The binder covered a helix on its target, a response regulatory domain-containing protein from Pseudomonadota, along with the adjoining loop and strand and the edges of neighbouring helices.

Target sequence: MTSTPSSTHTDEQEYLYTALVVDDSAAIRKQLELELRSANIKAEFAETGEEALEKSAQKLYDLIFLDVIMPGIDGYEVCRKMRTSKAMKKTPIIMLSGKTSPLDEVQGVIAGASTYLTKPVQPEQFQKTLTRVSKWLTNFAR

Starting binder, a 71-residue minibinder: MSKEQEDRILKFLEIFFKKYKENGVVFYDELDEDYFDALGEYNDNGTFYVEDDEDMIRLAEKYLEILRERQ

The two are predicted to dock like this:
């Protein structure tokens, strides 16, 4: 099984989609980069909500992973601001949360989240979410 | 927040979580026009603005009541 030298082929392949991963933890950003690459999605990063808003204003991402708890503006405020953009009305925004209370869920939905993932991020659940999003992207991006 | 606006948000939450339970992800283009019409003056960006923290808490409590009654 040498279906192509994995390191060379994957590093130089043209990705189908681009995601913005917004989290101040380097470990989370690295984990998500590896998971996204396996789904042919290029990861770009922001460490703060302000950086995320700046980057999303300069480039339209196909999907966004957004940490809830961050110094400065929190993930709900970021999500709400992103949704005020007509270009981002339908962009999947996946919240990353250590909390799953009903209040947190309602807060996320009202802010415009498409779903949430509980930290620590479990690879099986993450890949299920990616499968749904990738399937939608093939239909929507056409 | 008016009672009418509150009822619209609660209806949207019910629709959202029904789709969320089915698919694990809700895609806003899959919320058809009937859902938007039922929600009334839904935000063009697919969000509602709730300014007051007490209004947010009350919405969450009422939503929990709806969930408990349906189980």
């Amino acid at each position: 099984m040498t279906s192509t030298p994995s390191s060379t082929h994957t590093d130089e392949q043209e990705y189908l989609y681009t995601a913005l991963v917004v989290d101040d933890s380097a470990a989370i950003r690295k984990q998500l980069e590896l998971e996204l690459r396996s789904a042919n999605i290029k990861a770009e990063f922001a460490e703060t909500g302000e950086e995320a808003l700046e980057k999303s204003a300069q480039k339209l991402y196909d999907l966004i992973f957004l940490d809830v708890i961050m110094p400065g503006i929190d993930g709900y405020e970021v999500c709400r601001k992103m949704r005020t953009s007509k270009a981002m009305k339908k962009t999947p925004i996946i919240m990353l949360s250590g909390k799953t209370s009903p209040l947190d869920e309602v807060q996320g939905v009202i802010a415009g989240a498409s779903t949430y993932l509980t930290k620590p991020v479990q690879p099986e659940q993450f890949q299920k979410t990616l499968t749904r999003v990738s399937k939608w992207l093939t239909n929507f991006a056409r | 927040m008016s009672k009418e606006q509150e009822d619209r948000i609660l209806k949207f939450l019910e629709i959202f979580f029904k789709k969320y339970k089915e698919n694990g992800v809700v895609f806003y283009d899959e919320l058809d026009e009937d859902y938007f019409d039922a929600l009334g003056e839904y935000n063009d960006n697919g969000t509602f603005y709730v300014e007051d923290d007490e209004d947010m808490i009350r919405l969450a409590e009422k939503y929990l009541e709806i969930l408990r009654e349906r189980q």

All structures and binding outcomes here were computed, and none was checked by experiment. Each step altered the best design so far and was compared with it.

The first step, p.Gly46Val, replaced a glycine in the binder's second helix that had no steady target contact. The change was predicted to tighten binding. Val46 only grazed target Gly112, but binder Phe48 gained a backbone hydrogen bond to target Ile110, so the benefit may have come from settling the nearby backbone. The valine was kept.

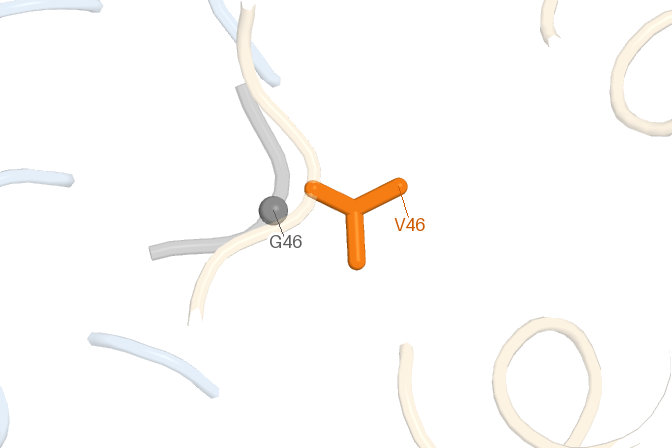
The p.Gly46Val site, with no target residue near enough to draw; close-ups show old side chains in gray, new ones in orange and target residues in blue. Here and below, any dashes link polar atoms that lie close in one sampled model; only those that persist from model to model count as bonds in the text.

Next, p.Val25Phe and p.Phe27Leu altered the binder loop after the first helix. Val25 had rested on target Ser114, Thr115 and Arg132, and Phe27 on target Pro92, Val133 and Trp136. The pair probably impaired binding and was dropped. Phe25 reached target Ile94, Thr129 and Val133 but left Arg132, while Leu27 lost Val133. Either change could have spoiled the fit.

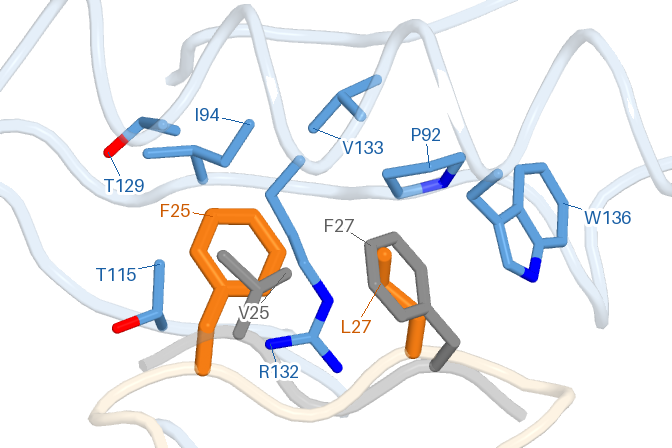
p.Val25Phe and p.Phe27Leu near target Pro92, Thr115, Val133 and Trp136.

The following step combined p.Phe27Leu, at that same patch, with p.Tyr28Phe, where the second-helix tyrosine had lain against target Lys89 and Lys90. This binder was expected to bind less avidly and was set aside. Leu27 again missed target Val133, and Phe28 only brushed target Arg83, Lys89 and Gly112. Leucine may have underfilled the patch, though it was never tried alone.

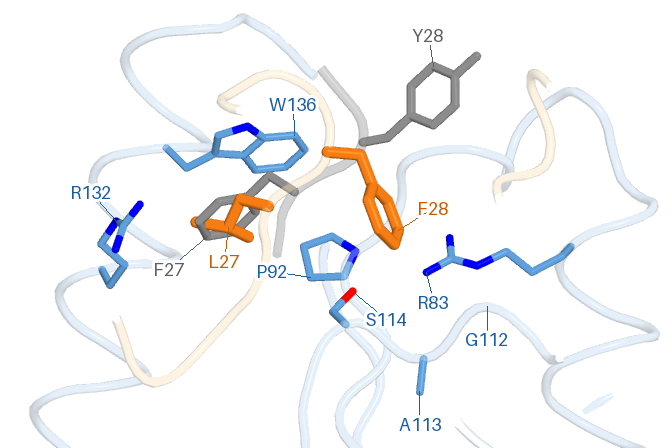
p.Phe27Leu and p.Tyr28Phe near target Arg83, Pro92, Gly112 and Trp136.

Then p.Val25Phe was made by itself, replacing the valine over target Ser114, Thr115 and Arg132. Predicted binding decreased, so valine stayed. The ring added target Pro92, Ile94, Thr129 and Val133 while losing Arg132. Touching more of the target did not help, perhaps because the bulk strained the loop.

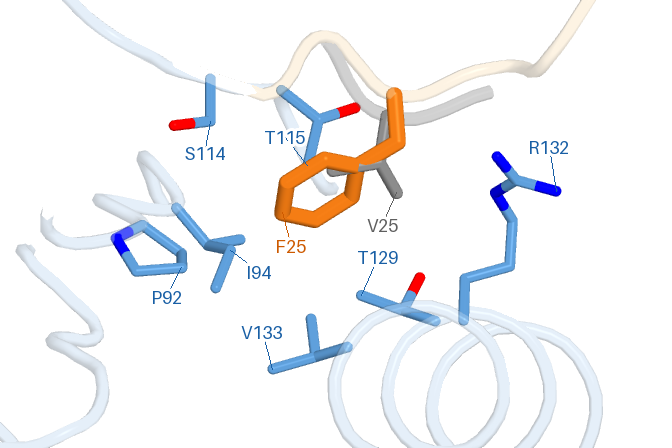
p.Val25Phe among target Pro92, Ile94, Thr115, Thr129 and Val133.

With p.Tyr42Leu, at a second-helix position lacking steady target contact, the binder's modelled hold was about the same. Leucine stayed clear of the target too, and was not adopted.

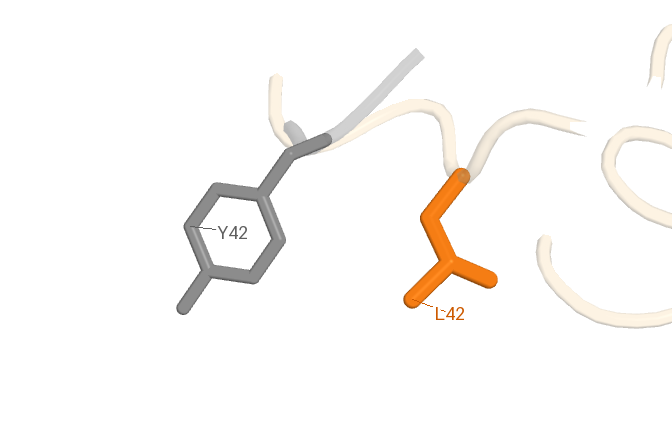
p.Tyr42Leu, with the old binder laid onto the new pose and no target residue near enough to draw.

Another step paired p.Tyr28Phe with p.Glu61Lys. Tyr28 had met target Lys89 and Lys90, while Glu61, in the third helix, had no steady partner. Carrying both, the binder was predicted to attach more firmly, and both were kept. Phe28 settled against target Arg83 and Gly112, and Lys61 against target Leu103, although the backbone bond from binder Phe48 was lost. The ring and lysine's hydrocarbon stem may both have improved packing, but their shares could not be separated.

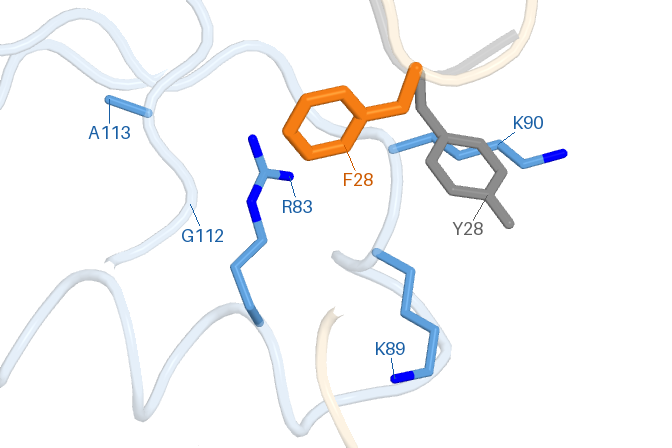
p.Tyr28Phe near target Arg83, Lys89, Lys90 and Gly112.

The change p.Phe27Ile removed the ring lying on target Pro92, Arg132, Val133 and Trp136. It loosened predicted binding greatly and was discarded. Ile27 met only target Thr115, and hydrogen bonds from binder Asn23 to target Arg132 and binder Asp29 to target Trp136 vanished. A short, branched side chain apparently could not span this patch.

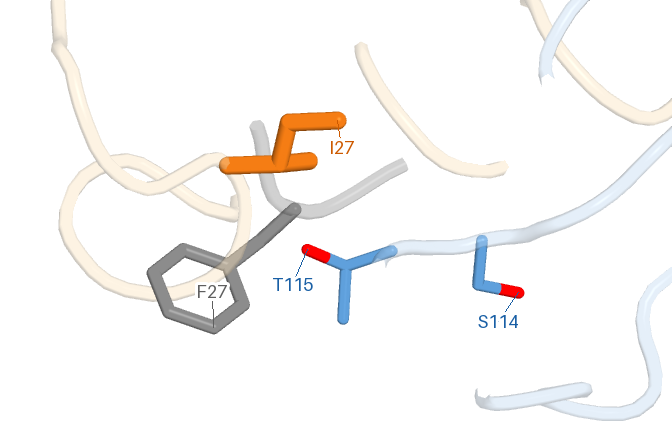
p.Phe27Ile by target Ser114 and Thr115, with the old binder laid onto the new pose.

Next came p.Phe16Met and p.Met56Leu. Phe16, in the first helix, had covered target Val109 and Ser114, and Met56, in the third, target Tyr76, Gln107 and Ile110. Together they probably impaired binding severely, and neither was kept. Met16 retained only Val109 and Leu56 only Ile110, suggesting thinner packing, though neither change was isolated.

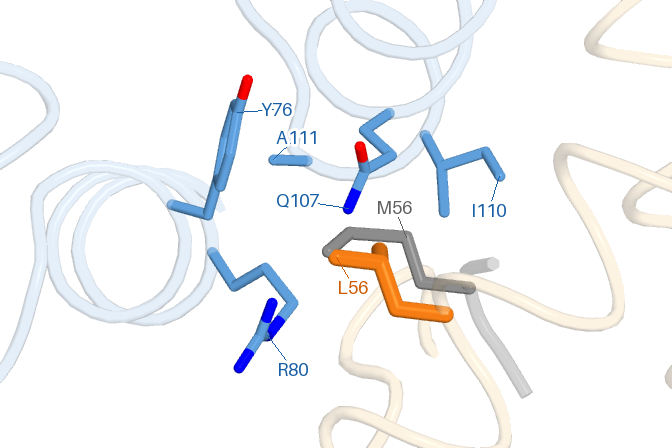
p.Met56Leu near target Tyr76, Gln107 and Ile110.

In the step with p.Phe17Tyr and p.Asn43Tyr, first-helix Phe17 had rested on target Val106 and Val109, and second-helix Asn43 had skimmed target Lys89. The resulting binder was expected to bind more avidly and became the best design so far. Tyr17 kept both valines and added a hydrogen bond to target Glu105, while Tyr43 had no steady contact. A hydroxyl meeting a carboxylate beside a greasy patch was a plausible reason, though a contribution from Tyr43 remained possible.

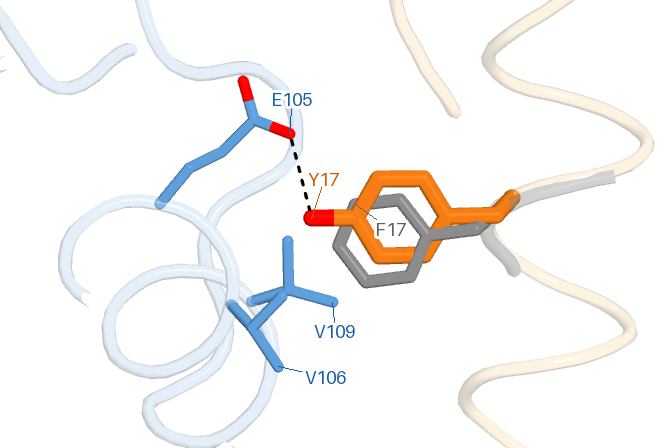
p.Phe17Tyr beside target Glu105, Val106 and Val109.

For p.Met56Ala, which shortened the side chain touching target Tyr76, Gln107 and Ile110, the computed change in binding was negligible. Ala56 hardly reached Gln107 and Ile110, but binder Ile57 took up contact with Gln107, perhaps compensating. Methionine stayed, although it seemed dispensable.

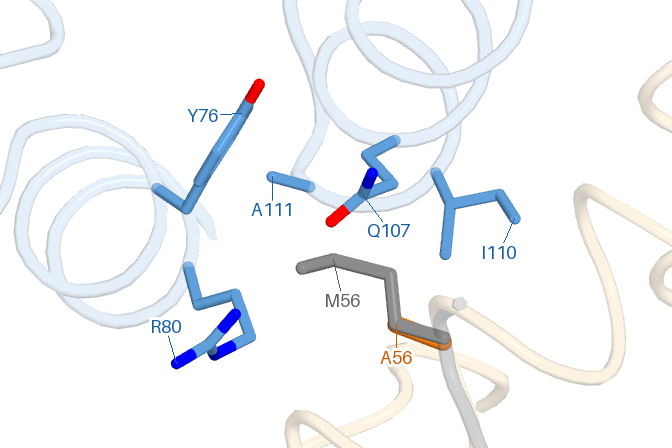
p.Met56Ala facing target Tyr76, Gln107 and Ile110.

The changes p.Leu13Ala and p.Asp53Asn were made together. First-helix Leu13 had nestled against target Val106, Val109 and Ile110, and third-helix Asp53 had formed a salt bridge with target Arg80. The modelled hold loosened sharply, and the pair was rejected. The binder could not be placed reliably, so new contacts were unknown. Losing both a hydrophobic anchor and a charge pair may have been too much.

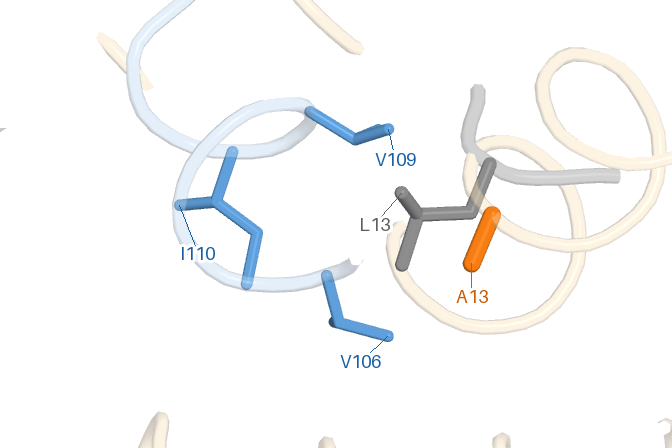
p.Leu13Ala facing target Val106, Val109 and Ile110.

Then p.Asp53Asn alone removed the charge opposite target Arg80. This binder was predicted to attach far less firmly, so aspartate stayed. Asn53 hydrogen-bonded to target Asp74 and Arg80, while binder Tyr20 lost its bonds to target Thr115 and Tyr116. Neutral hydrogen bonds seemed a poor substitute for the salt bridge. This loss also left the cost of p.Leu13Ala unresolved.

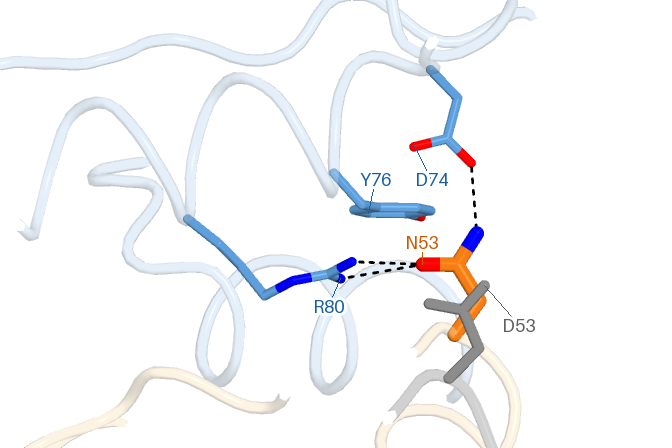
p.Asp53Asn near target Asp74, Tyr76 and Arg80.

The next step introduced p.Phe16Arg and p.Asn45Glu. Phe16 had covered target Val109 and Ser114, and second-helix Asn45 had brushed target Lys89. The pair greatly loosened modelled binding and was dropped. Arg16 only skimmed target Val109, Gly112 and Ala113, and Glu45 found no steady partner. The binder shifted, with its Tyr20 and Lys21 replacing Tyr17 at target Glu105. A charge probably suited the nonpolar spot poorly, though Glu45 may also have mattered.

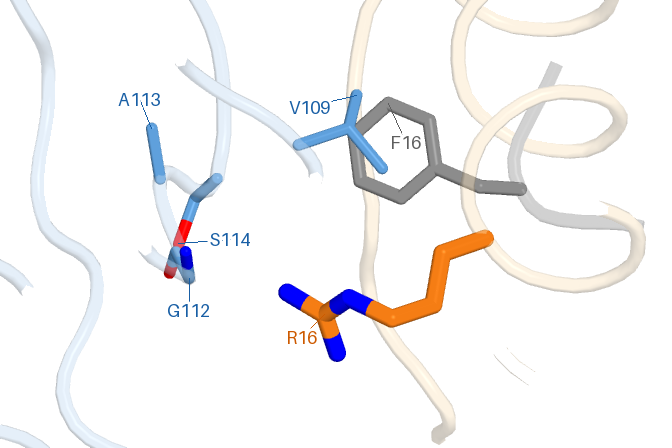
p.Phe16Arg near target Val109, Gly112, Ala113 and Ser114.

Another step joined p.Glu51Tyr, at a loop residue grazing target Arg80, with p.Leu64Val, at a third-helix residue against target Pro102, Leu103 and Val106. These probably impaired binding severely and were not kept. Tyr51 lightly touched target Arg80 and Ile110, and Val64 fell short of Val106. Shorter reach or the loss of an acid near Arg80 could have been responsible.

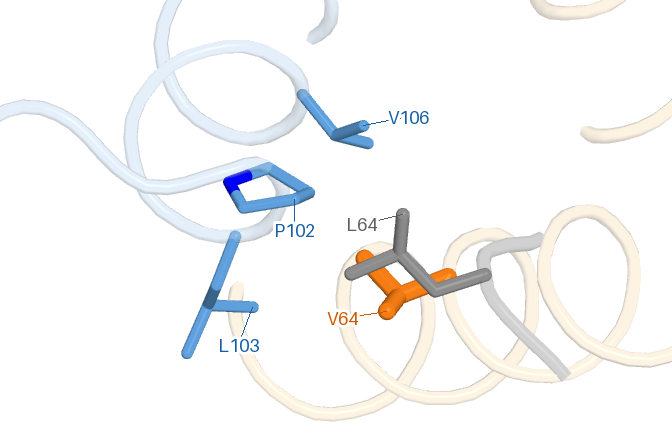
p.Leu64Val beside target Pro102, Leu103 and Val106.

The change p.Tyr42Leu was tried again on the newer design, where Tyr42 still lacked steady target contact. This binder was expected to bind far less avidly and was discarded. Leu42 made no steady contact either, yet the pose moved, and binder Tyr17 lost target Glu105. Contacts at position 42 did not explain why a formerly neutral change now hurt; intervening changes, such as neighbouring Tyr43, may have mattered.

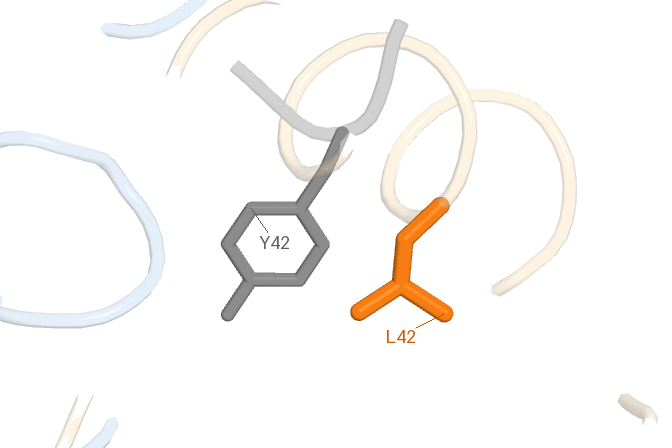
p.Tyr42Leu in the newer design, with the old binder laid onto the new pose and no target residue near enough to draw.

Then came p.Tyr17Phe and p.Asp29Gly. Tyr17 had bonded to target Glu105 while covering Val106 and Val109, and second-helix Asp29 had touched target Lys90 and hydrogen-bonded to target Trp136. Predicted binding fell steeply, and both were rejected. Phe17 kept only the valines, and Gly29 scarcely reached Trp136. The two lost hydrogen bonds were a likely cause, with their shares unknown.

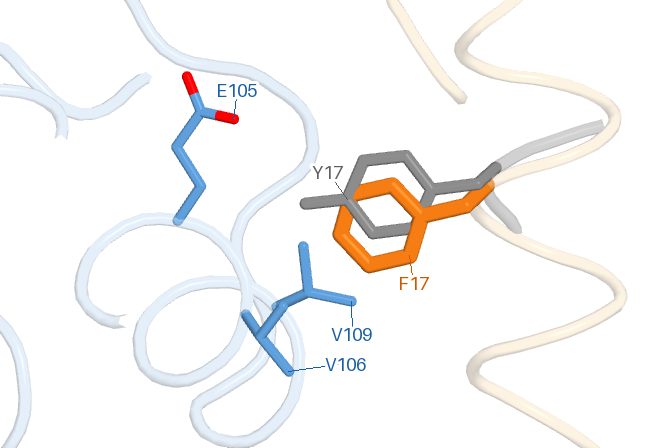
p.Tyr17Phe beside target Glu105, Val106 and Val109.

The best design overall carried p.Phe17Tyr, p.Tyr28Phe, p.Asn43Tyr, p.Gly46Val and p.Glu61Lys. Its interface was modelled with confidence, and its predicted binding far exceeded that of the start.

Final binder: MSKEQEDRILKFLEIFYKKYKENGVVFFDELDEDYFDALGEYYDNVTFYVEDDEDMIRLAKKYLEILRERQ

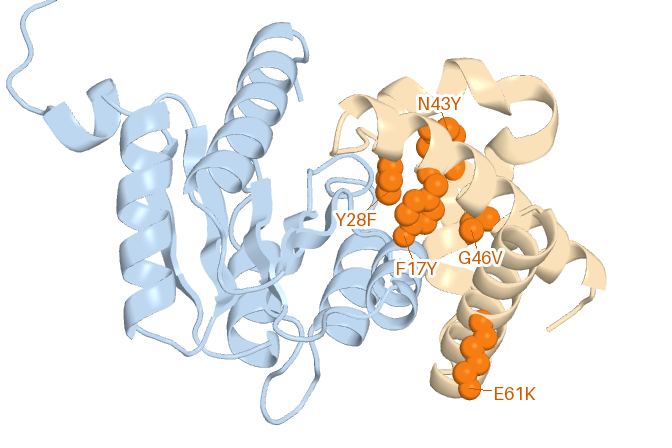
The final complex, with the target pale blue, the binder pale orange and side chains that differ from the start as orange spheres.

The predictions favored a binder that covered the target's hydrophobic helix face, from Pro102 to Ile110, with sizeable nonpolar side chains: binder Leu13, Phe16 and Leu64, plus Tyr17, which also reached target Glu105. Evidence for these came from paired changes, as it did for binder Phe28, Asp29 and Lys61. In the binder loop, Gly24 and Val26 made backbone bonds to target Thr115 and Ser114, with binder Tyr20 bonding alongside.

The clearest computed preferences were an aromatic ring at binder position 27 against target Pro92, Val133 and Trp136, a compact valine at 25, a negative charge at 53 opposite target Arg80, and valine over glycine at 46. Position 56 tolerated alanine. The predictions argued against adding bulk at 25, shrinking 27, neutralizing 53, or assuming that a residue without target contacts, such as binder Tyr42, could be changed freely.